# Designing a minibinder against a Conexibacter CBS domain protein

The target is a CBS domain-containing protein from Conexibacter, and the sequence used here may be just one domain of it. The binding site spans two helical stretches and nearby loops, mixing aromatic, aliphatic and charged side chains.

Target sequence: MGILTHVPVLRADRPLREAVEALRQVDVPALPVADEHGRFRGIFGEREFIAAIFPGYLGELRFAGFLPRSLDVAIERRSGCLAQPLLDFANREPIAVTEGFSDAELAETFLHHRVLIIPVLDPEHRVTGVITRRTFFEIVSGRLPEV

Starting binder, 77 residues: SSEYEASPELRKALKKAVDKVEDDESLTFKQKDEQIEIIVKMLRASPEEKKEYLEALRKLNPELYDDLKYYVEKEAQ

Folding the sequences together gives this model.
């Protein structure tokens, strides 16, 4: 089992809708985002989607009594974001590793940063794939002596 | 802290400001989020913080700055 999962790389300048559609078709919780030159710009996944529809200030609006009454209304108000550039909604400061990474580096990253995927970058800062926490678990647990 | 609370007049002005931003089709959702985050922070900000948030809003939306300036200054007295 290889440690790298090859996934679609999303374009930062394309509509958010395309990223949502791509995310629905894959078994990973997030996808890497790159610019038109293929250079890594961030991650867009389930968390970023939820934040796009339910922005962080929503709790303060609810507490203040400013919020609409139903989830359907909140979703309807935000649906226009699907036409806007993906980069506006991406996590632009994700944790990533470069080729040549070690198992210890991966373990530390998953444990300390509590991430579900780690993009892998080549020397040109391009995405070569991702490492999922699930795949890392499968590889490491498969190396253990019989328990 | 919970020790600071916007006056009823400022709260009403802040609510109107949020509605204006949400209804402004010339703004991207990123722009709306940025402005609304500033507006809601003013609800429980200290007088000094309210002035700082108002100045930050000035750069993003001069109309809202004008709408809120009177109420923010009134609370500073």
């Amino acid at each position: 089992m290889g440690i790298l999962t090859h996934v679609p790389v999303l374009r930062a300048d394309r509509p958010l809708r395309e990223a949502v559609e791509a995310l629905r078709q894959v078994d990973v919780p997030a996808l890497p985002v790159a610019d038109e030159h293929g250079r890594f710009r961030g991650i867009f996944g389930e968390r970023e989607f939820i934040a796009a529809i339910f922005p962080g200030y929503l709790g303060e609006l609810r507490f203040a009594g400013f919020l609409p009454r139903s989830l359907d209304v909140a979703i309807e108000r935000r649906s226009g974001c699907l036409a806007q550039p993906l980069l506006d909604f991406a996590n632009r400061e994700p944790i990533a590793v470069t080729e040549g990474f070690s198992d210890a580096e991966l373990a530390e990253t998953f444990l300390h940063h509590r991430v579900l995927i780690i993009p892998v970058l080549d020397p040109e800062h391009r995405v070569t794939g991702v490492i999922t926490r699930r795949t890392f678990f499968e590889i490491v647990s498969g190396r253990l002596p019989e328990v | 802290s919970s020790e600071y609370e916007a006056s009823p007049e400022l709260r009403k002005a802040l609510k109107k400001a949020v509605d204006k931003v949400e209804d402004d089709e010339s703004l991207t959702f990123k722009q709306k989020d940025e402005q609304i985050e500033i507006i809601v922070k003013m609800l429980r900000a200290s007088p000094e913080e309210k002035k700082e948030y108002l100045e930050a809003l000035r750069k993003l939306n001069p109309e809202l700055y004008d709408d809120l300036k009177y109420y923010v200054e009134k609370e500073a007295q």

The binder meets the site with two helices. The first faces target Leu61, Ala64, Phe66 and Arg77, while the second runs from around target Arg78 and Cys81, past Tyr57, to Glu60 and Phe66.

Nothing here is measured: the structures are computed, and each outcome reflects how a structure prediction model rates the interface. Every candidate makes changes to the binder in the best design so far and is compared with that design.

## 1. Phe29Trp

Predicted affinity decreases. Binder Phe29, in the second helix, rests against target Arg78, Gly80, Cys81, Gln84 and Phe89, and its backbone hydrogen-bonds to Gln84. With tryptophan, the binder cannot be placed reliably. The larger ring may not fit this pocket, and phenylalanine stays.

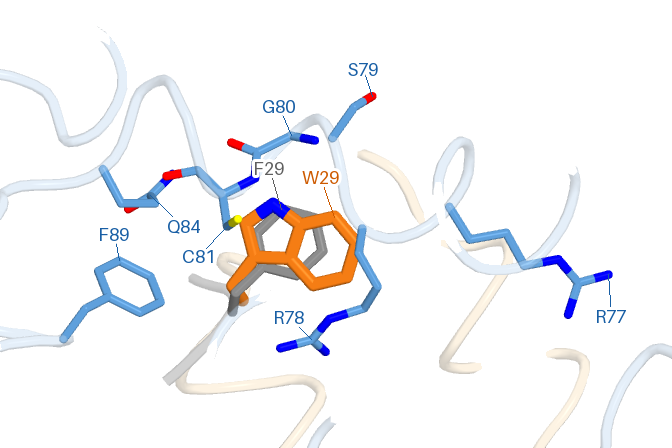
Phe29Trp near target Arg78, Gly80, Cys81, Gln84 and Phe89, with the old side chain gray, the new one orange and target residues blue. In every panel, a dashed line is a polar contact in that particular model; a bond that most other predictions lack is treated as absent in the text.

## 2. Ser2Pro/Glu22Tyr

The modelled interface improves greatly. Binder position 2, in a loop, makes no lasting target contact as either residue. In the first helix, Glu22 gives up a salt bridge with target Arg77, and Tyr22 lies against target Pro68 instead. An aromatic ring may bury more surface than an exposed ion pair, but the changes arrive together, so neither can be credited alone. Both are carried forward.

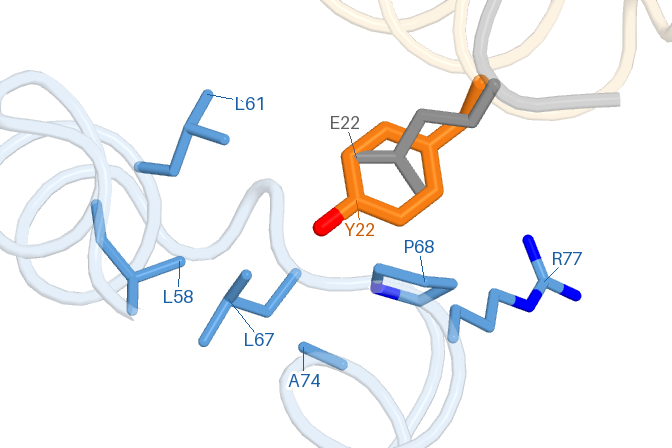
Glu22Tyr among target Leu58, Leu61, Leu67, Pro68, Ala74 and Arg77.

## 3. Val40Ala

Predicted affinity is essentially unchanged. Binder Val40, in the second helix, touches target Glu60 and Leu61, whereas alanine touches Tyr57 and Leu61. Binder Arg11 and Leu43 gain contact with target Ala64, but Val18, Tyr22 and Phe29 each lose a contact. These gains and losses seem to cancel, and valine remains.

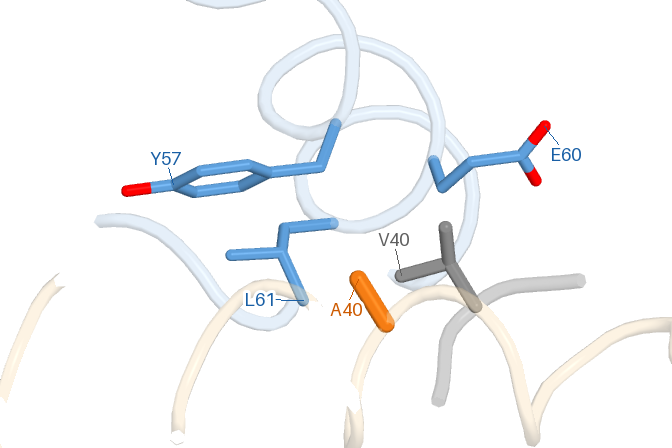
Val40Ala beside target Tyr57, Glu60 and Leu61.

## 4. Ile36Leu

This change is expected to help. Binder Ile36, in the second helix, contacts target Tyr57 and Leu61; leucine contacts only Tyr57, which binder Val40 now also reaches. Binder Phe29 loses its contact with target Arg77 and its backbone hydrogen bond to Gln84. The contacts alone do not explain the gain, though leucine favors helices and may sit more comfortably against the tyrosine ring. Leu36 is adopted.

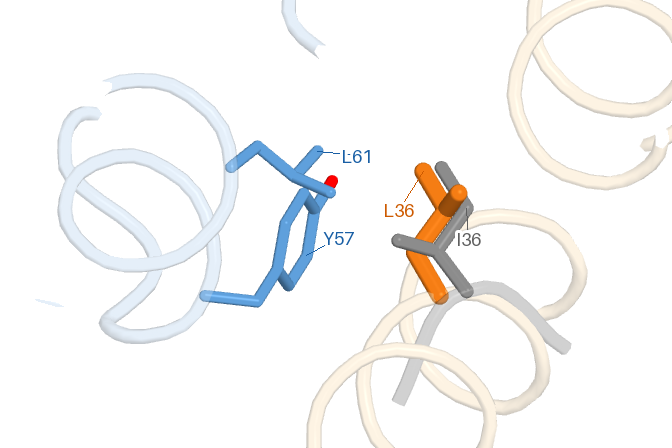
Ile36Leu with target Tyr57 and Leu61.

## 5. Asp33Ser

Predicted affinity decreases sharply. Binder Asp33, in the second helix, touches and hydrogen-bonds to target Tyr57 and forms a salt bridge with Arg78. Serine manages only a hydrogen bond to Arg78, and several contacts elsewhere rearrange. In this setting, the small neutral side chain apparently cannot make up for the lost interactions. Aspartate is retained.

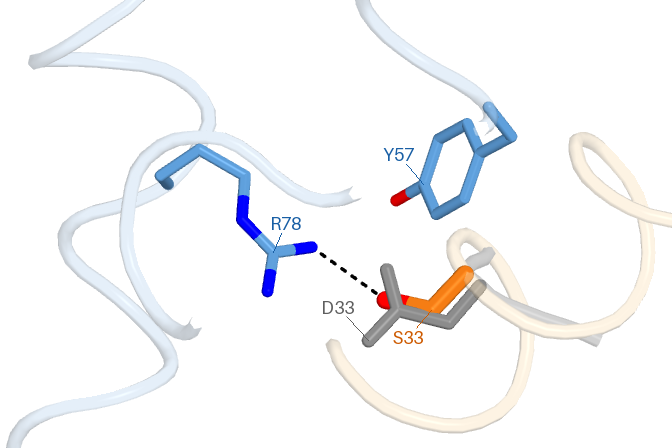
Asp33Ser by target Tyr57 and Arg78, with the old binder laid onto the new pose.

## 6. Phe29Met

The modelled interface deteriorates. Methionine at binder position 29 keeps contact with target Arg78 and Cys81 but loses Gly80, Gln84 and Phe89. It is hydrophobic, yet its narrow, flexible chain probably covers the pocket less well than a flat ring. The change is dropped.

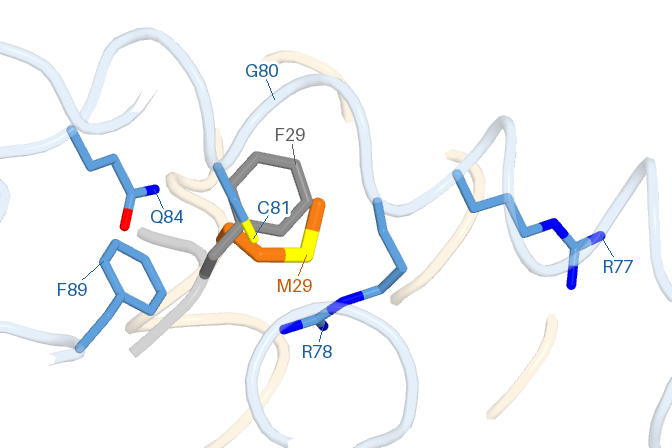
Phe29Met among target Arg77, Arg78, Gly80, Cys81, Gln84 and Phe89.

## 7. Lys15Arg

This change is expected to make little difference. Binder Lys15, in the first helix, leans on target Phe66, and so does arginine. Both offer a long aliphatic stem with a positive tip, which likely makes them interchangeable here. Lysine stays.

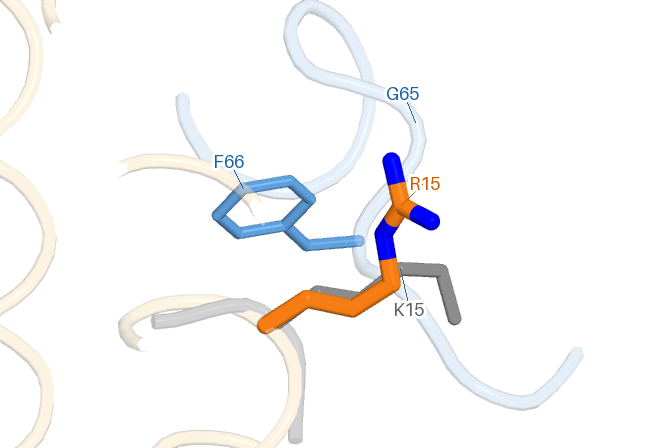
Lys15Arg next to target Gly65 and Phe66.

## 8. Leu14Asn

A large decrease in predicted affinity follows. Binder Leu14, in the first helix, sits against target Phe66. Asparagine still reaches the ring, but binder Arg11 loses contact with it while Val18 gains one, and Tyr22 leaves target Pro68. A polar amide is probably a poor partner for this hydrophobic surface, and asparagine also supports helices less well. Leucine is kept.

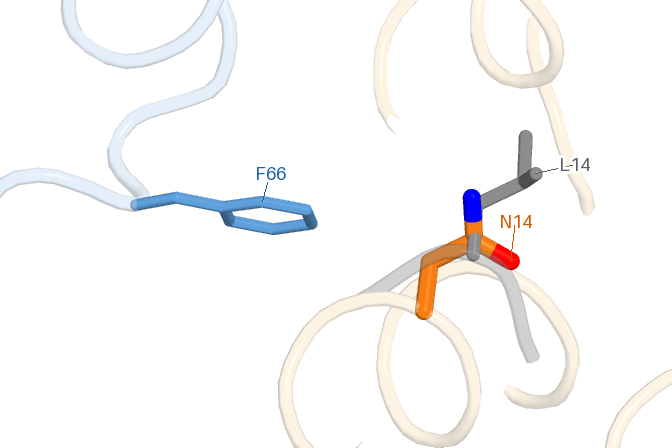
Leu14Asn against target Phe66.

## 9. Leu14Pro/Lys15Arg

Together these changes are expected to hurt badly. Both original binder residues touch target Phe66, but the candidate yields no dependable binding arrangement. Since Lys15Arg alone is neutral, proline is the likely cause: it lacks the backbone NH that a helix needs and may distort this one. Neither change is kept.

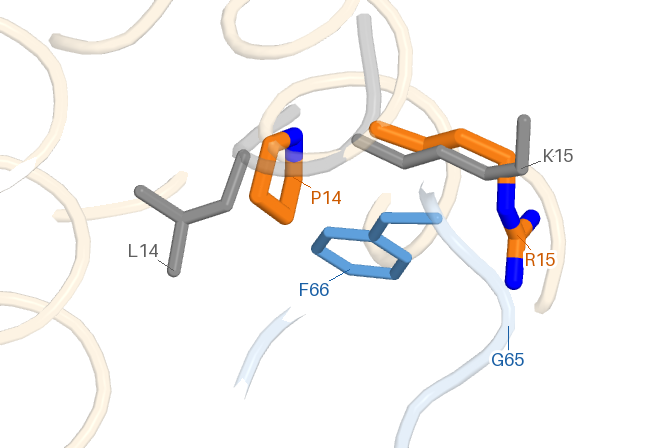
Leu14Pro/Lys15Arg near target Gly65 and Phe66.

## 10. Arg11Asp

The modelled interface deteriorates severely. Binder Arg11, in the first helix, hydrogen-bonds to the backbone of target Ala64 and lies against Phe66. Aspartate only grazes Phe66, and a new salt bridge from binder Asp23 to target Arg77 does not compensate. Arginine's length and ability to donate hydrogen bonds seem to suit this spot, and it remains.

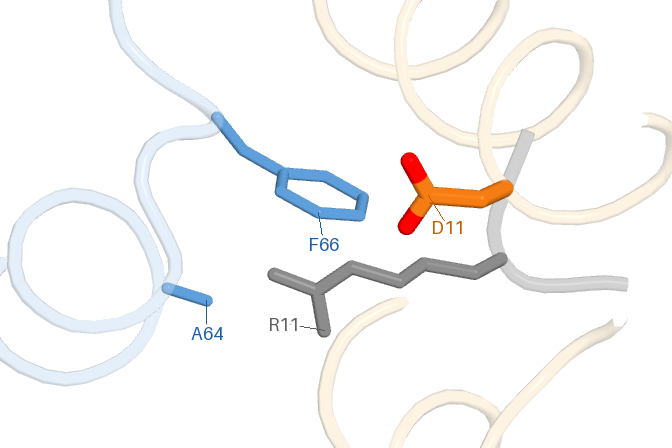
Arg11Asp with target Ala64 and Phe66.

## 11. Asp33Pro

Predicted affinity decreases steeply. Where binder Asp33 engages target Tyr57 and Arg78, proline offers no polar side chain, and the model cannot settle on a trustworthy complex. Proline probably also disrupts the second helix. The candidate is set aside.

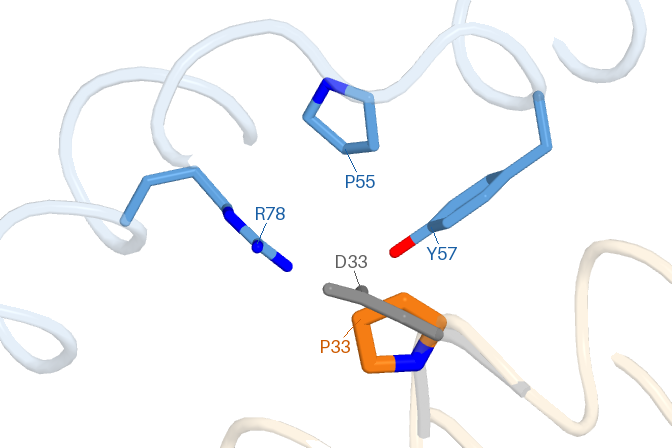
Asp33Pro near target Pro55, Tyr57 and Arg78, with the variant laid onto the earlier design's pose.

## 12. Lys30Glu

Reversing this charge is expected to hurt considerably. Binder Lys30, in the second helix, touches target Asp88 but also lies near the like-charged Arg92. Glutamate removes that pairing of positive charges, yet only brushes target Gln84 and Asp88. Repulsion from Asp88 may outweigh any relief, so lysine stays.

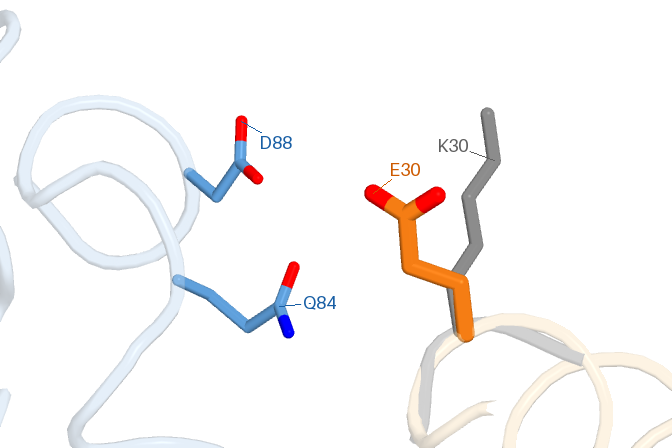
Lys30Glu by target Gln84 and Asp88, with the old binder laid onto the new pose.

## 13. Lys15Phe/Leu36Val

The modelled interface deteriorates. Binder Phe15 reaches target Leu61 and Ala64 as well as Phe66, while Val36 keeps leucine's contact with target Tyr57. The binder shifts, gaining contacts that include a salt bridge from its Asp19 to target Arg77. However, binder Arg11 loses its hydrogen bond to target Ala64, and both Arg11 and Leu14 leave Phe66. Those losses may explain the result, but it cannot be assigned to either change. Both are discarded.

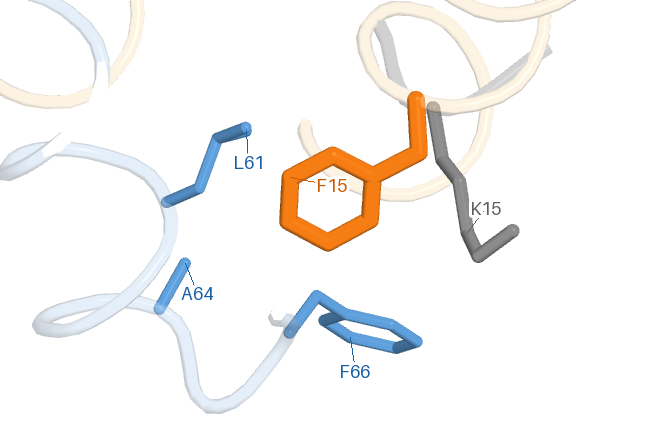
Lys15Phe with target Leu61, Ala64 and Phe66, the old binder laid onto the new pose.

## 14. Phe29Asp

Predicted affinity decreases dramatically. Binder Phe29 covers the pocket around target Gly80 and Cys81, and with aspartate no credible bound position emerges. Despite target Arg78 nearby, a short charged group presumably cannot replace the ring's packing and is costly to bury. Phenylalanine remains.

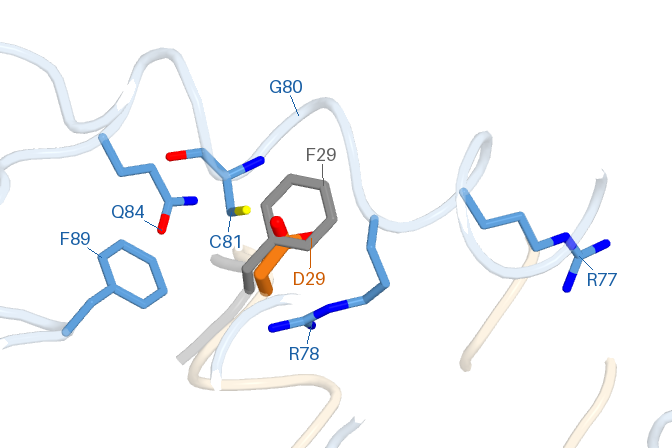
Phe29Asp among target Arg77, Arg78, Gly80, Cys81, Gln84 and Phe89.

## 15. Val40Ala

The modelled interface improves. Binder Val40 touches target Tyr57, Glu60 and Leu61, and alanine keeps Tyr57 and Leu61. Binder Tyr22 moves from target Pro68 to Arg77, while binder Lys30 leaves both target Asp88 and the like-charged Arg92.

The same change is neutral in candidate 3, where the only difference is Ile36 in place of Leu36, one helical turn away. With leucine there, a smaller residue at position 40 may let the helix settle better against the target. Ala40 is carried forward.

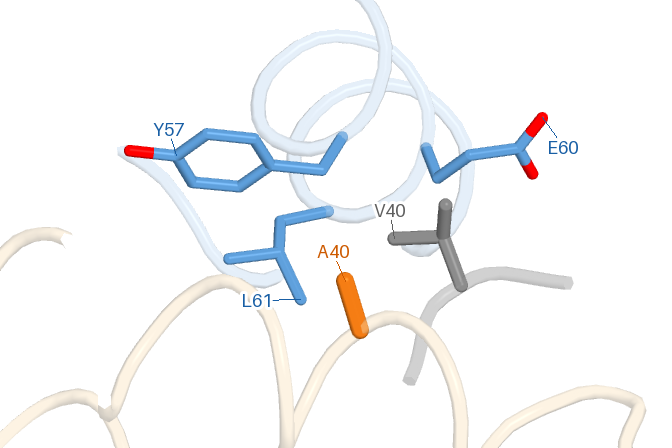
Val40Ala beside target Tyr57, Glu60 and Leu61.

## 16. Asp33Ser

Predicted affinity increases. Binder position 33 gives up its interactions with target Tyr57 and its salt bridge to Arg78, leaving a serine hydrogen bond to Arg78. This is the same local exchange that accompanies a large loss in candidate 5, so these contacts do not explain the reversal.

The two candidates differ only in having Val40 or Ala40. Perhaps alanine seats the helix so that a smaller residue fits better at position 33. Ser33 is adopted.

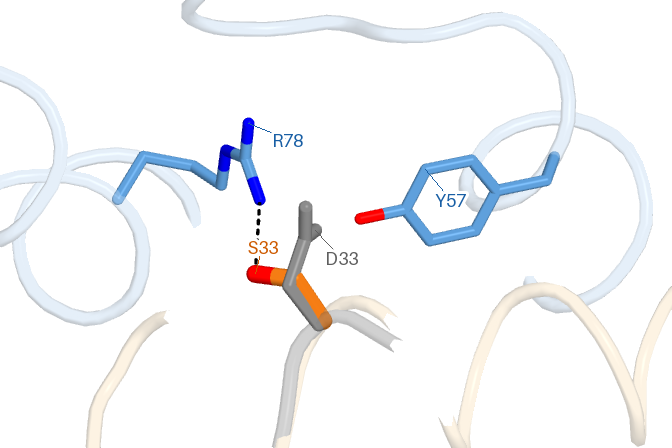
Asp33Ser with target Tyr57 and Arg78.

## 17. Tyr22Phe

Removing the hydroxyl is expected to hurt. Binder Tyr22 rests on target Arg77; phenylalanine keeps that contact and adds target Leu67. No hydrogen bond is seen to be lost, so the contacts leave the cost unexplained, although a polar tip may suit the surroundings of an arginine. Tyrosine stays.

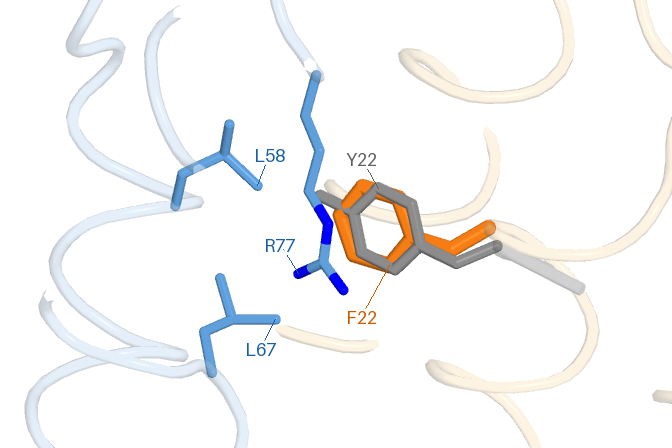
Tyr22Phe among target Leu58, Leu67 and Arg77.

## 18. Leu36Lys

The modelled interface deteriorates markedly. In the best design so far, binder Leu36 touches target Tyr57 and Leu61. Lysine keeps Tyr57, loses Leu61 and brings a positive charge close to target Arg78. Repulsion and poorer hydrophobic packing probably outweigh new contacts from binder Val18 to target Phe66 and from binder Tyr22 to target Leu67. Leucine is retained.

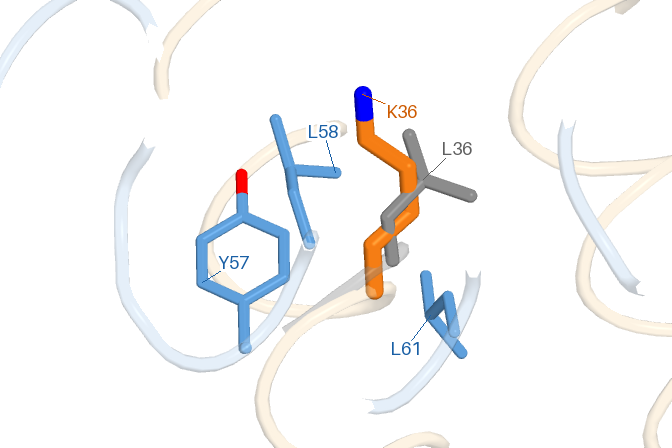
Leu36Lys with target Tyr57, Leu58 and Leu61.

## The resulting design

The best design overall is candidate 16, which carries Ser2Pro/Glu22Tyr/Asp33Ser/Ile36Leu/Val40Ala. Its predicted affinity is far higher than that of the starting binder, and its interface is modelled with confidence.

Final binder: SPEYEASPELRKALKKAVDKVYDDESLTFKQKSEQLEIIAKMLRASPEEKKEYLEALRKLNPELYDDLKYYVEKEAQ

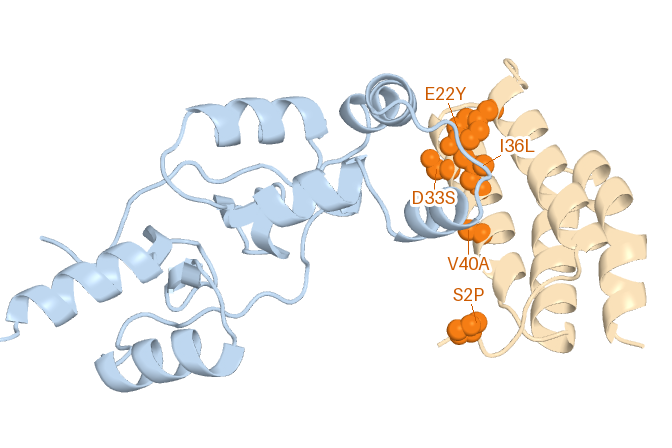
The whole final complex, with the target pale blue, the binder pale orange and side chains that differ from the start shown as orange spheres.

## What this target wants from a binder

On the binder's first helix, the predictions favor hydrophobic Leu14 against target Phe66 and the long hydrogen-bond donor Arg11 reaching the target's Ala64 backbone. Lysine or arginine serves at position 15. At position 22, beside target Arg77, tyrosine is preferred to phenylalanine.

On the second helix, they favor Phe29 in the pocket formed by target Arg78, Gly80, Cys81 and Gln84, where larger, more flexible and charged replacements all fare worse. Leu36 and the small Ala40 cover target Tyr57 and Leu61, and Ser33 hydrogen-bonds to target Arg78. These three are best treated as a set, since alanine helps only with Leu36 present, and serine only once Ala40 is in place. Binder Val18 on target Leu61, Glu37 on Tyr57, Leu43 on Phe66 and the salt bridge from Arg44 to Glu60 complete the modelled interface, though none is varied here.

The predictions disfavor proline within either helix, acidic residues at binder positions 11, 29 and 30, a polar amide at 14 and a positive charge at 36. They also show that extra contacts need not mean a better interface, and that a change which fails in one design can deserve another try once its neighbors differ.